# Nanobody swaps against a CARD domain-containing protein

The target is a CARD domain-containing protein from Oryzias melastigma.

Target sequence: FSAQNLREIRPKFIENVSDPTLKKLLLKLRQCEVITSNEEEKVRAPELKSERARILFDTVKNKGEKASSILMKSLQEEDEFCFDNLMLGIDQ

Starting nanobody, numbered sequentially: QVQLVESGGGLVQAGGSLRLSCAASRRLSDNFIVAWFRQAPGKEREFVAKIKWSDGSTTYGDSVKGRFTISRDKGKNTVYLQMDSLKPEDTAVYYCAALERSYSSDILRQSFYWGQGTQVTVSS

The predicted pose of the binder on its target:
């Protein structure tokens, strides 16, 4: 995923990803060693789901295009409906 | 590469019906989603309906639920939008779009295709 594609996806991801899906994404990203345990703790710390989603997205984005592609592939696997809507630009 | 061609637009009185078609230039694989969007002058593009090519599952925008039906015919490589109980506020250019999803394990690539649109005008 390019930086331009991620810029367009970011606000919809933050607003629309569900909390159960976020938990699954964290598990997968830890298993793939995309994020560290310290980074996972930072993602889990905020009370608001939108803040957790923002921190996860930005943490992965800042690690580069390969890490971002693993995040988006994991989203496709764990919540295909959310993924398809993000790609099509559909608000849910 | 896929080209999408919409047809079936026109002028219709309120309460009437139209059926739009979207023909794809090649056979679509099961990893496609096909959608309809519409755009009225001065407004942002609005999602209307989508259909998963593989199993035919559908999703509708809130403004059209119960009035519009999306369907597909795999043999004709075509998606339809049946529009019933039309209202003046349904007046717009209707666009067919397709998302070709990728399931590559290393790099996730998506391809997005748009038609040129067909005008629907609903008069009172």
């Amino acid at each position: 995923f390019s930086a331009q594609n991620l810029r367009e996806i970011r606000p919809k991801f933050i607003e629309n990803v569900s909390d159960p899906t976020l938990k699954k994404l964290l598990l997968k990203l830890r298993q793939c060693e995309v994020i560290t345990s310290n980074e996972e703790e930072k993602v889990r710390a905020p009370e608001l789901k939108s803040e957790r989603a923002r921190i996860l997205f930005d943490t992965v984005k800042n690690k580069g295009e390969k890490a971002s592609s693993i995040l988006m592939k994991s989203l496709q696997e764990e919540d295909e409906f959310c993924f398809d809507n993000l790609m099509l630009g559909i608000d849910q | 590469q896929v080209q999408l061609v919409e047809s079936g637009g026109g002028l219709v009185q309120a309460g009437g019906s139209l059926r739009l078609s979207c023909a794809a230039s090649r056979r679509l694989s099961d990893n496609f989603i096909v959608a309809w969007f519409r755009q009225a002058p001065g407004k942002e593009r609005e999602f209307v309906a989508k259909i998963k090519w593989s199993d035919g599952s559908t999703t509708y925008g809130d403004s059209v639920k119960g009035r519009f039906t999306i369907s597909r015919d795999k043999g004709k490589n075509t998606v339809y939008l049946q529009m019933d109980s039309l209202k003046p506020e349904d007046t717009a250019v209707y666009y067919c779009a397709a998302l070709e999803r990728s399931y590559s394990s290393d790099i996730l690539r998506q391809s997005f295709y748009w038609g040129q649109g067909t005008q629907v005008t609903v008069s009172s």

All structures and changes in binding here come from computation, not experiment.

## Tyr103→Asp and Phe112→Tyr

Problem: What do these two swaps in the binder's CDR3 loop do?

Solution: The mutant scores far below the parent, the starting design. Tyr103 lay against the target's Gln76 and hydrogen-bonded to Glu80 and, through its backbone, Lys73; Phe112 rested on target Leu88. No reliable binding arrangement emerges now. Aspartate may repel Glu80, though either swap could be responsible.

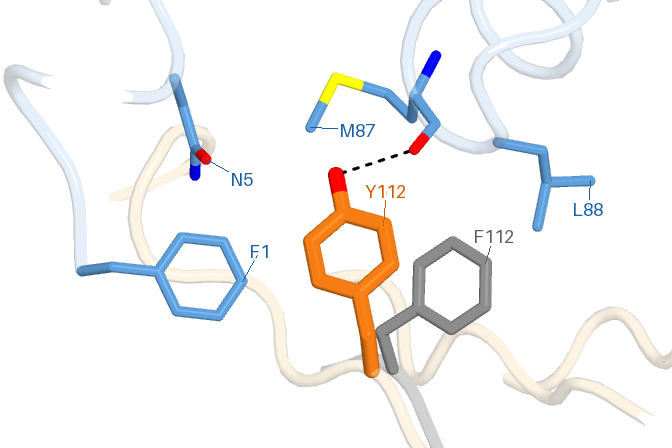
Phe112→Tyr near Met87 and Leu88, with the old side chain gray, the new one orange and target residues blue. Dashes in these pictures mark polar contacts in a single prediction; some don't hold up in repeat predictions, and the text doesn't count them.

## Arg101→Lys and Phe112→Ser

Problem: How does this CDR3 pair fare?

Solution: It is predicted to be very damaging, and the model cannot place the binder reliably. Arg101 formed salt bridges with the target's Glu80 and Asp84. Lysine keeps the charge but has less hydrogen-bonding capacity, while serine offers little greasy surface to target Leu88.

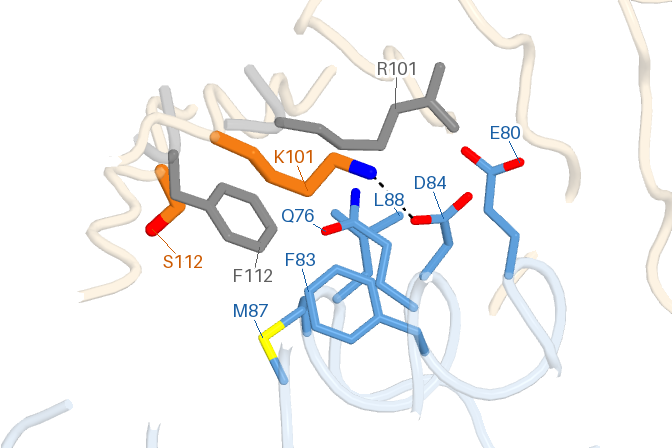
Arg101→Lys and Phe112→Ser near target Glu80, Asp84 and Leu88.

## Ile33→Ala

Problem: What happens when this CDR1 side chain shrinks?

Solution: Predicted binding weakens sharply. Ile33 leaned on the target's Asp84, and the mutant has no dependable placement. Alanine may be too small to support the interface or the neighboring loops.

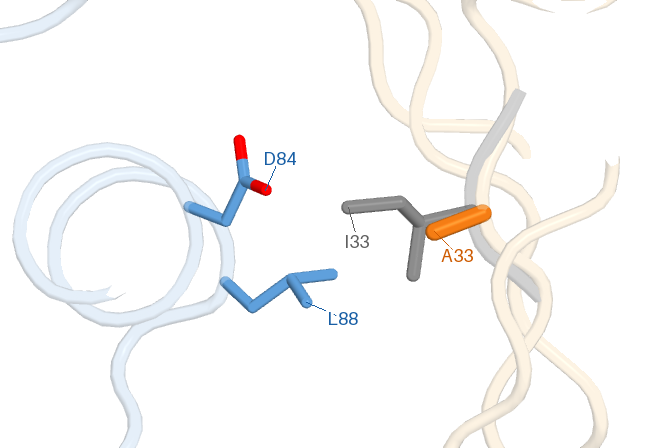
Ile33→Ala, overlaid on the parent's pose, near target Asp84 and Leu88.

## Lys50→Glu and Leu99→His

Problem: What follows from these swaps in CDR2 and CDR3?

Solution: By the model, the mutant is far less likely to bind, and its docking is uncertain. Lys50 hydrogen-bonded to the target's Asn85, and Leu99 nestled against Met87 and Leu88. Negative charge near an acidic helix, or a polar ring on a greasy patch, could be at fault.

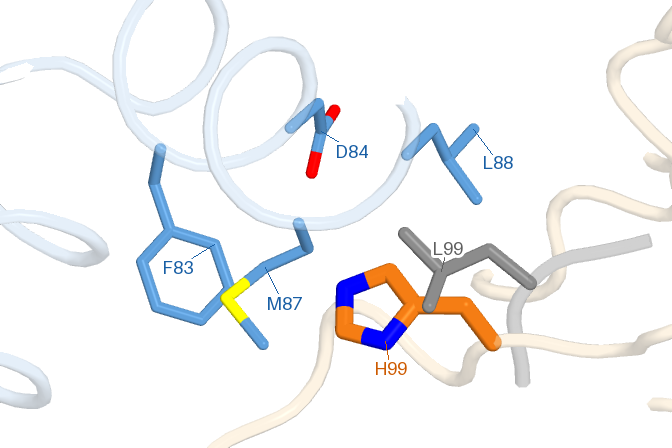
Leu99→His near target Met87 and Leu88.

## Ile33→Val and Leu108→Phe

Problem: What about a smaller CDR1 residue with a larger CDR3 one?

Solution: The pair is predicted to be helpful and becomes the parent. Val33 only grazes the target's Asp84 and Leu88, while binder Leu99 now reaches Asp84. Phe108 meets target Phe1 as leucine did, perhaps with better ring-to-ring packing, but neither swap can take sole credit.

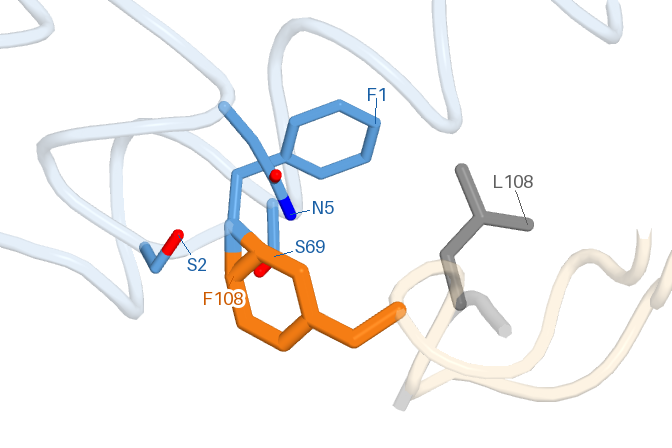
Leu108→Phe near target Phe1 and Ser69, with the old binder overlaid on the new pose.

## Arg101→Leu and Ile107→Val

Problem: How do these aliphatic CDR3 replacements compare?

Solution: The mutant scores far below the parent. Leu101 contacts the target's Phe83 but cannot make arginine's salt bridges. Ile107 lay on target Phe1, Met72 and Lys73, whereas valine just brushes Glu65 and Ser69. The binder shifts, gaining a salt bridge from Lys50 to target Asp84 but losing framework contacts with target Ile90 and Gln92.

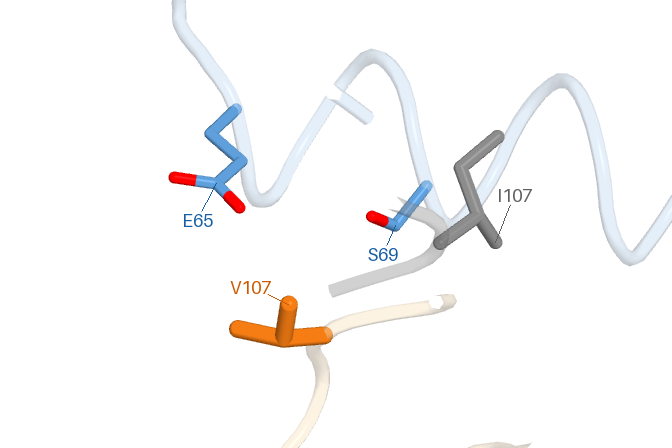
Ile107→Val near target Glu65 and Ser69, with the old binder overlaid on the new pose.

## Ser105→Lys and Phe108→Tyr

Problem: What does adding a charge and a hydroxyl to CDR3 do?

Solution: The model rates it very harmful and finds no trustworthy complex. Ser105 had no lasting target contact, while Phe108 met the target's Phe1. Burying tyrosine's hydroxyl may be costly, though lysine could also contribute.

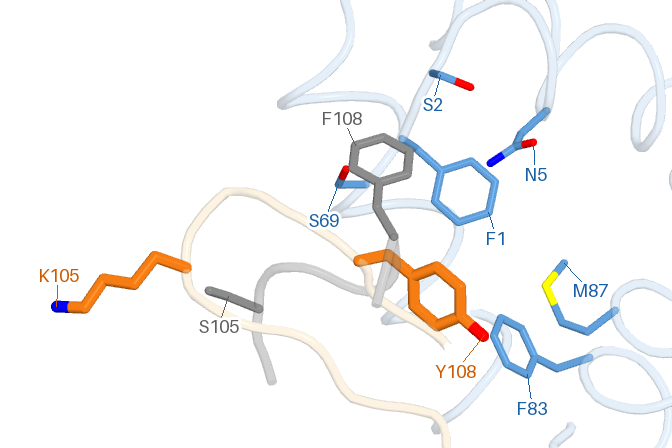
Ser105→Lys and Phe108→Tyr, with target Phe1, Ser69 and Phe83.

## Gln110→Pro

Problem: What is the effect of proline at this CDR3 position?

Solution: It is predicted to strengthen binding and is carried forward. Glutamine touched the target's Phe83; proline also reaches Phe1 and Met87. Its nonpolar ring probably suits this hydrophobic cluster and may stiffen the loop. Binder Arg101 gains packing against target Glu80 and Phe83, and Phe108 against Lys73.

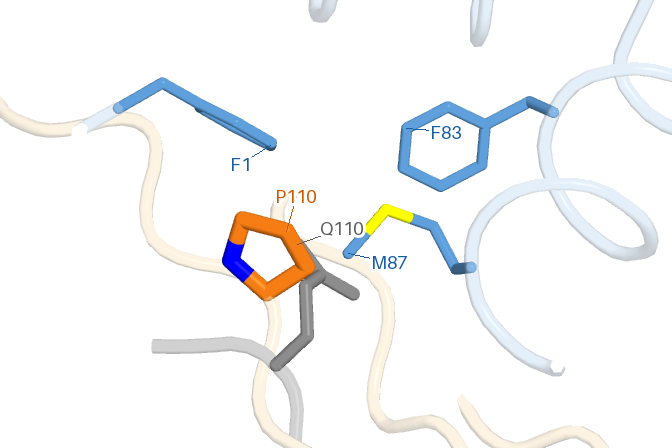
Gln110→Pro near target Phe1, Phe83 and Met87.

## Phe108→Ile and Pro110→Tyr

Problem: What if the aromatic ring moves along CDR3?

Solution: The mutant is predicted to be far less likely to bind. Phe108 had settled among the target's Phe1, Ser69, Met72, Lys73, Gln76 and Phe83, with Pro110 alongside. No convincing fit remains: isoleucine may underfill one site, or tyrosine crowd the other.

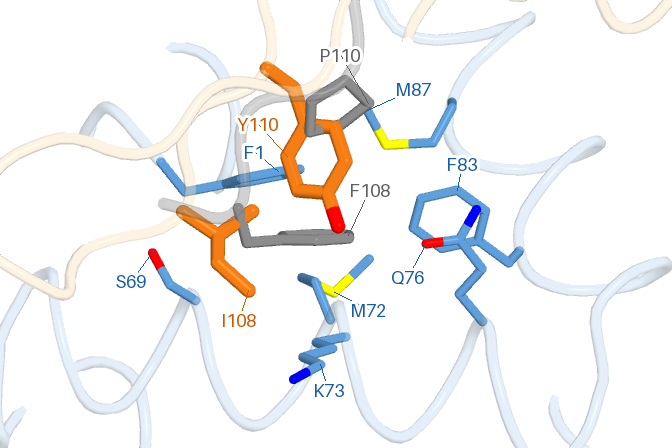
Phe108→Ile and Pro110→Tyr near target Phe1, Met72, Phe83 and Met87.

## Lys50→Ile and Arg101→Tyr

Problem: What happens without these positive charges in CDR2 and CDR3?

Solution: Predicted binding weakens greatly, and the binder's position is unresolved. Isoleucine cannot replace Lys50's hydrogen bond to the target's Asn85, and tyrosine cannot form salt bridges with Glu80 and Asp84. Their separate effects are unknown.

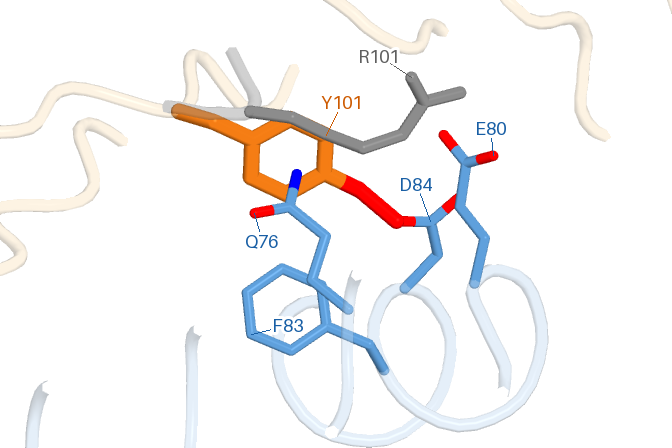
Arg101→Tyr near target Glu80 and Asp84.

## Ala35→Gly

Problem: What does removing this CDR1 methyl group do?

Solution: The mutant scores far below the parent, with no credible docking. Ala35 had no persistent contact with the target, so contacts do not explain the result.

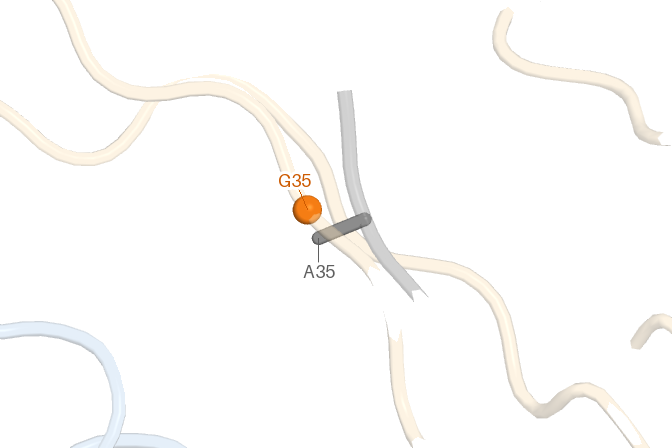
Ala35→Gly, with no target residue close enough to draw.

## Leu99→Phe

Problem: How does a larger hydrophobic residue fare here in CDR3?

Solution: It is predicted to weaken binding. Phenylalanine keeps leucine's contacts with the target's Asp84, Met87 and Leu88 and adds Phe83. However, binder Ser102 and Tyr103 lose hydrogen bonds to target Gln76 and Glu80, respectively, suggesting that the bulk displaces the loop.

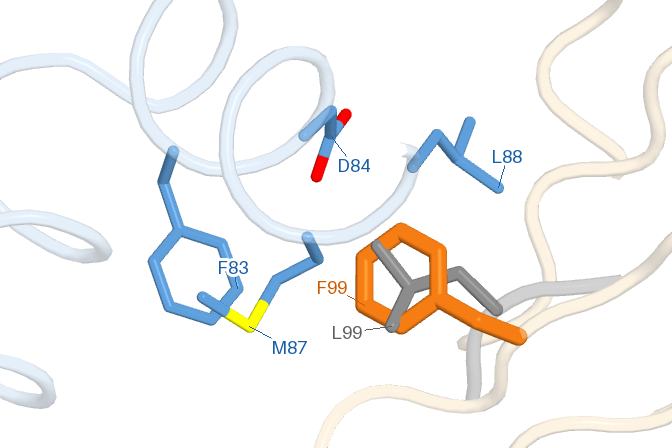
Leu99→Phe near target Phe83, Asp84, Met87 and Leu88.

## Val33→Ala and Phe108→Ile

Problem: What comes of trimming both CDR1 and CDR3?

Solution: The swaps are predicted to be very damaging, leaving no well-defined complex. Val33 only skimmed the target, whereas Phe108 fitted broadly around target Phe1, Met72 and Phe83. Losing the ring may matter, but alanine at 33 already scored poorly alone.

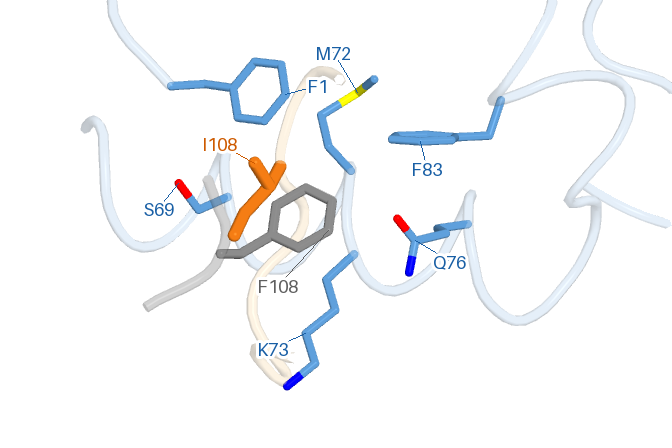
Phe108→Ile, overlaid on the parent's pose, near target Phe1, Met72 and Phe83.

## Ile107→Leu and Phe112→Ile

Problem: How do these hydrophobic CDR3 exchanges compare?

Solution: Together they are predicted to be advantageous, giving a new parent. Position 107 has no stable target contact before or after, while 112 moves from the target's Leu88 to Met87. Isoleucine may fit this greasy patch better, though the swaps are not tested separately.

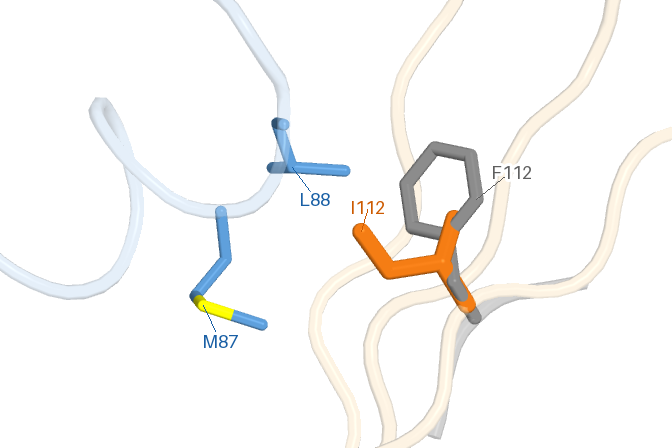
Phe112→Ile near target Met87 and Leu88.

## Phe108→Arg and Ile112→Asp

Problem: What do charges do at these CDR3 positions?

Solution: The mutant scores far below the parent. Arg108 retains only a glancing touch on the target's Phe1 in place of phenylalanine's broad fit, and Asp112 hardly reaches Met87 and Leu88. Charged groups probably suit these largely nonpolar surfaces poorly.

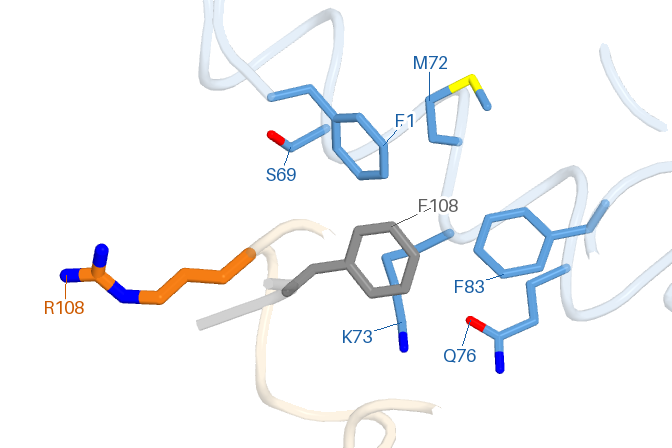
Phe108→Arg near target Phe1, Met72 and Phe83.

## Thr59→Phe and Leu99→Phe

Problem: What do extra rings in CDR2 and CDR3 bring?

Solution: The model finds them very harmful. Position 59 still meets the target's Phe81, and 99 still meets Asp84, Met87 and Leu88. But binder Phe108 loses target Ser69 and Met72, and Arg101 stops packing against Gln76, again suggesting that bulk disturbs CDR3.

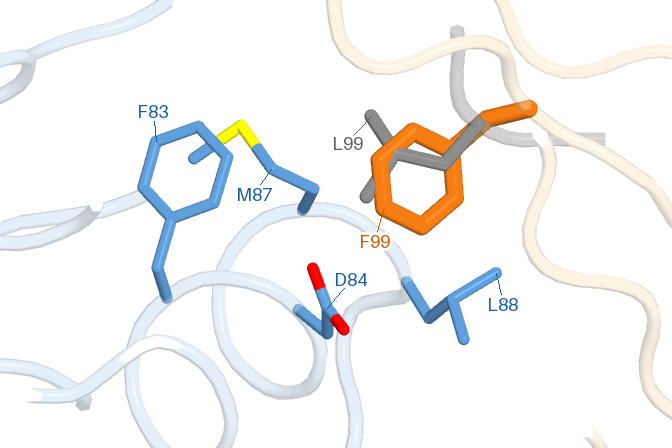
Leu99→Phe near target Asp84, Met87 and Leu88.

## Ala35→Gly and Arg101→Tyr

Problem: How do these CDR1 and CDR3 swaps behave together?

Solution: They are predicted to be tolerated, scoring about level with the parent, which is retained. Gly35 loses a faint touch on the target's Leu88. Tyr101 replaces the salt bridges with hydrogen bonds to target Glu80 and Asp84 and lies against Gln76 and Phe83, which may compensate. Both swaps appeared in much poorer mutants of an earlier parent, so their effects seem to depend on context.

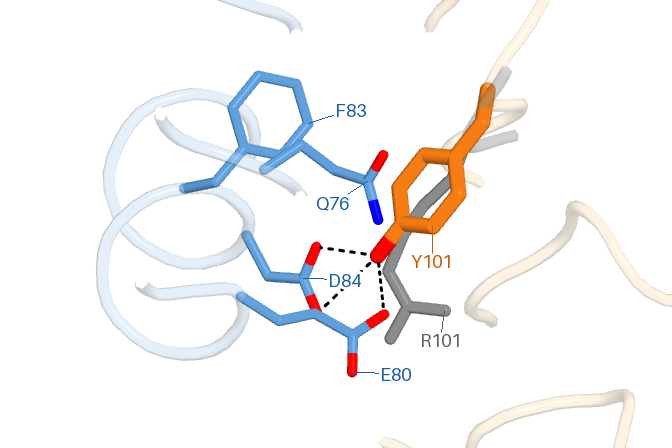
Arg101→Tyr near target Gln76, Glu80, Phe83 and Asp84.

## The resulting design

The best design carries Ile33→Val, Ile107→Leu, Leu108→Phe, Gln110→Pro and Phe112→Ile. It scores far above the start, with a confidently predicted interface.

Final sequence: QVQLVESGGGLVQAGGSLRLSCAASRRLSDNFVVAWFRQAPGKEREFVAKIKWSDGSTTYGDSVKGRFTISRDKGKNTVYLQMDSLKPEDTAVYYCAALERSYSSDLFRPSIYWGQGTQVTVSS

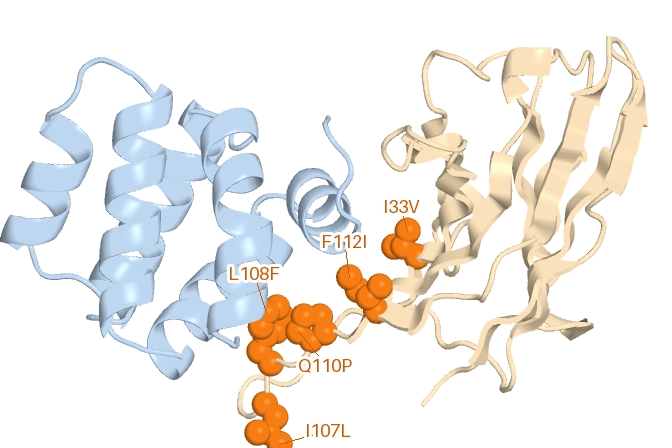
The final complex, with the target pale blue, the binder pale orange and changed side chains as orange spheres.

## What this target wants

The predictions favor closely fitted hydrophobic side chains from CDR3: Phe108 among the target's Phe1, Met72 and Phe83, Pro110 on Phe1, Phe83 and Met87, Ile112 on Met87, and Leu99 on Met87 and Leu88. Binder framework residues Phe37 and Phe47 cover target Ile90, while binder Thr59 meets Phe81.

They also favor positive charges or hydrogen-bond donors along the target's acidic helix. Binder Arg101 pairs with Glu80 and Asp84, Lys52 pairs with Glu80, and Lys50 bonds to Asn85. Tyrosine can stand in at 101 in one setting.

In the binder, the predictions argue against alanine at 33, glycine at 35 on its own and extra bulk at 99. Less certainly, because those swaps came in pairs, they advise avoiding acids at 50 or 103, polar groups at 99, 108 or 112, and loss of the ring at 108.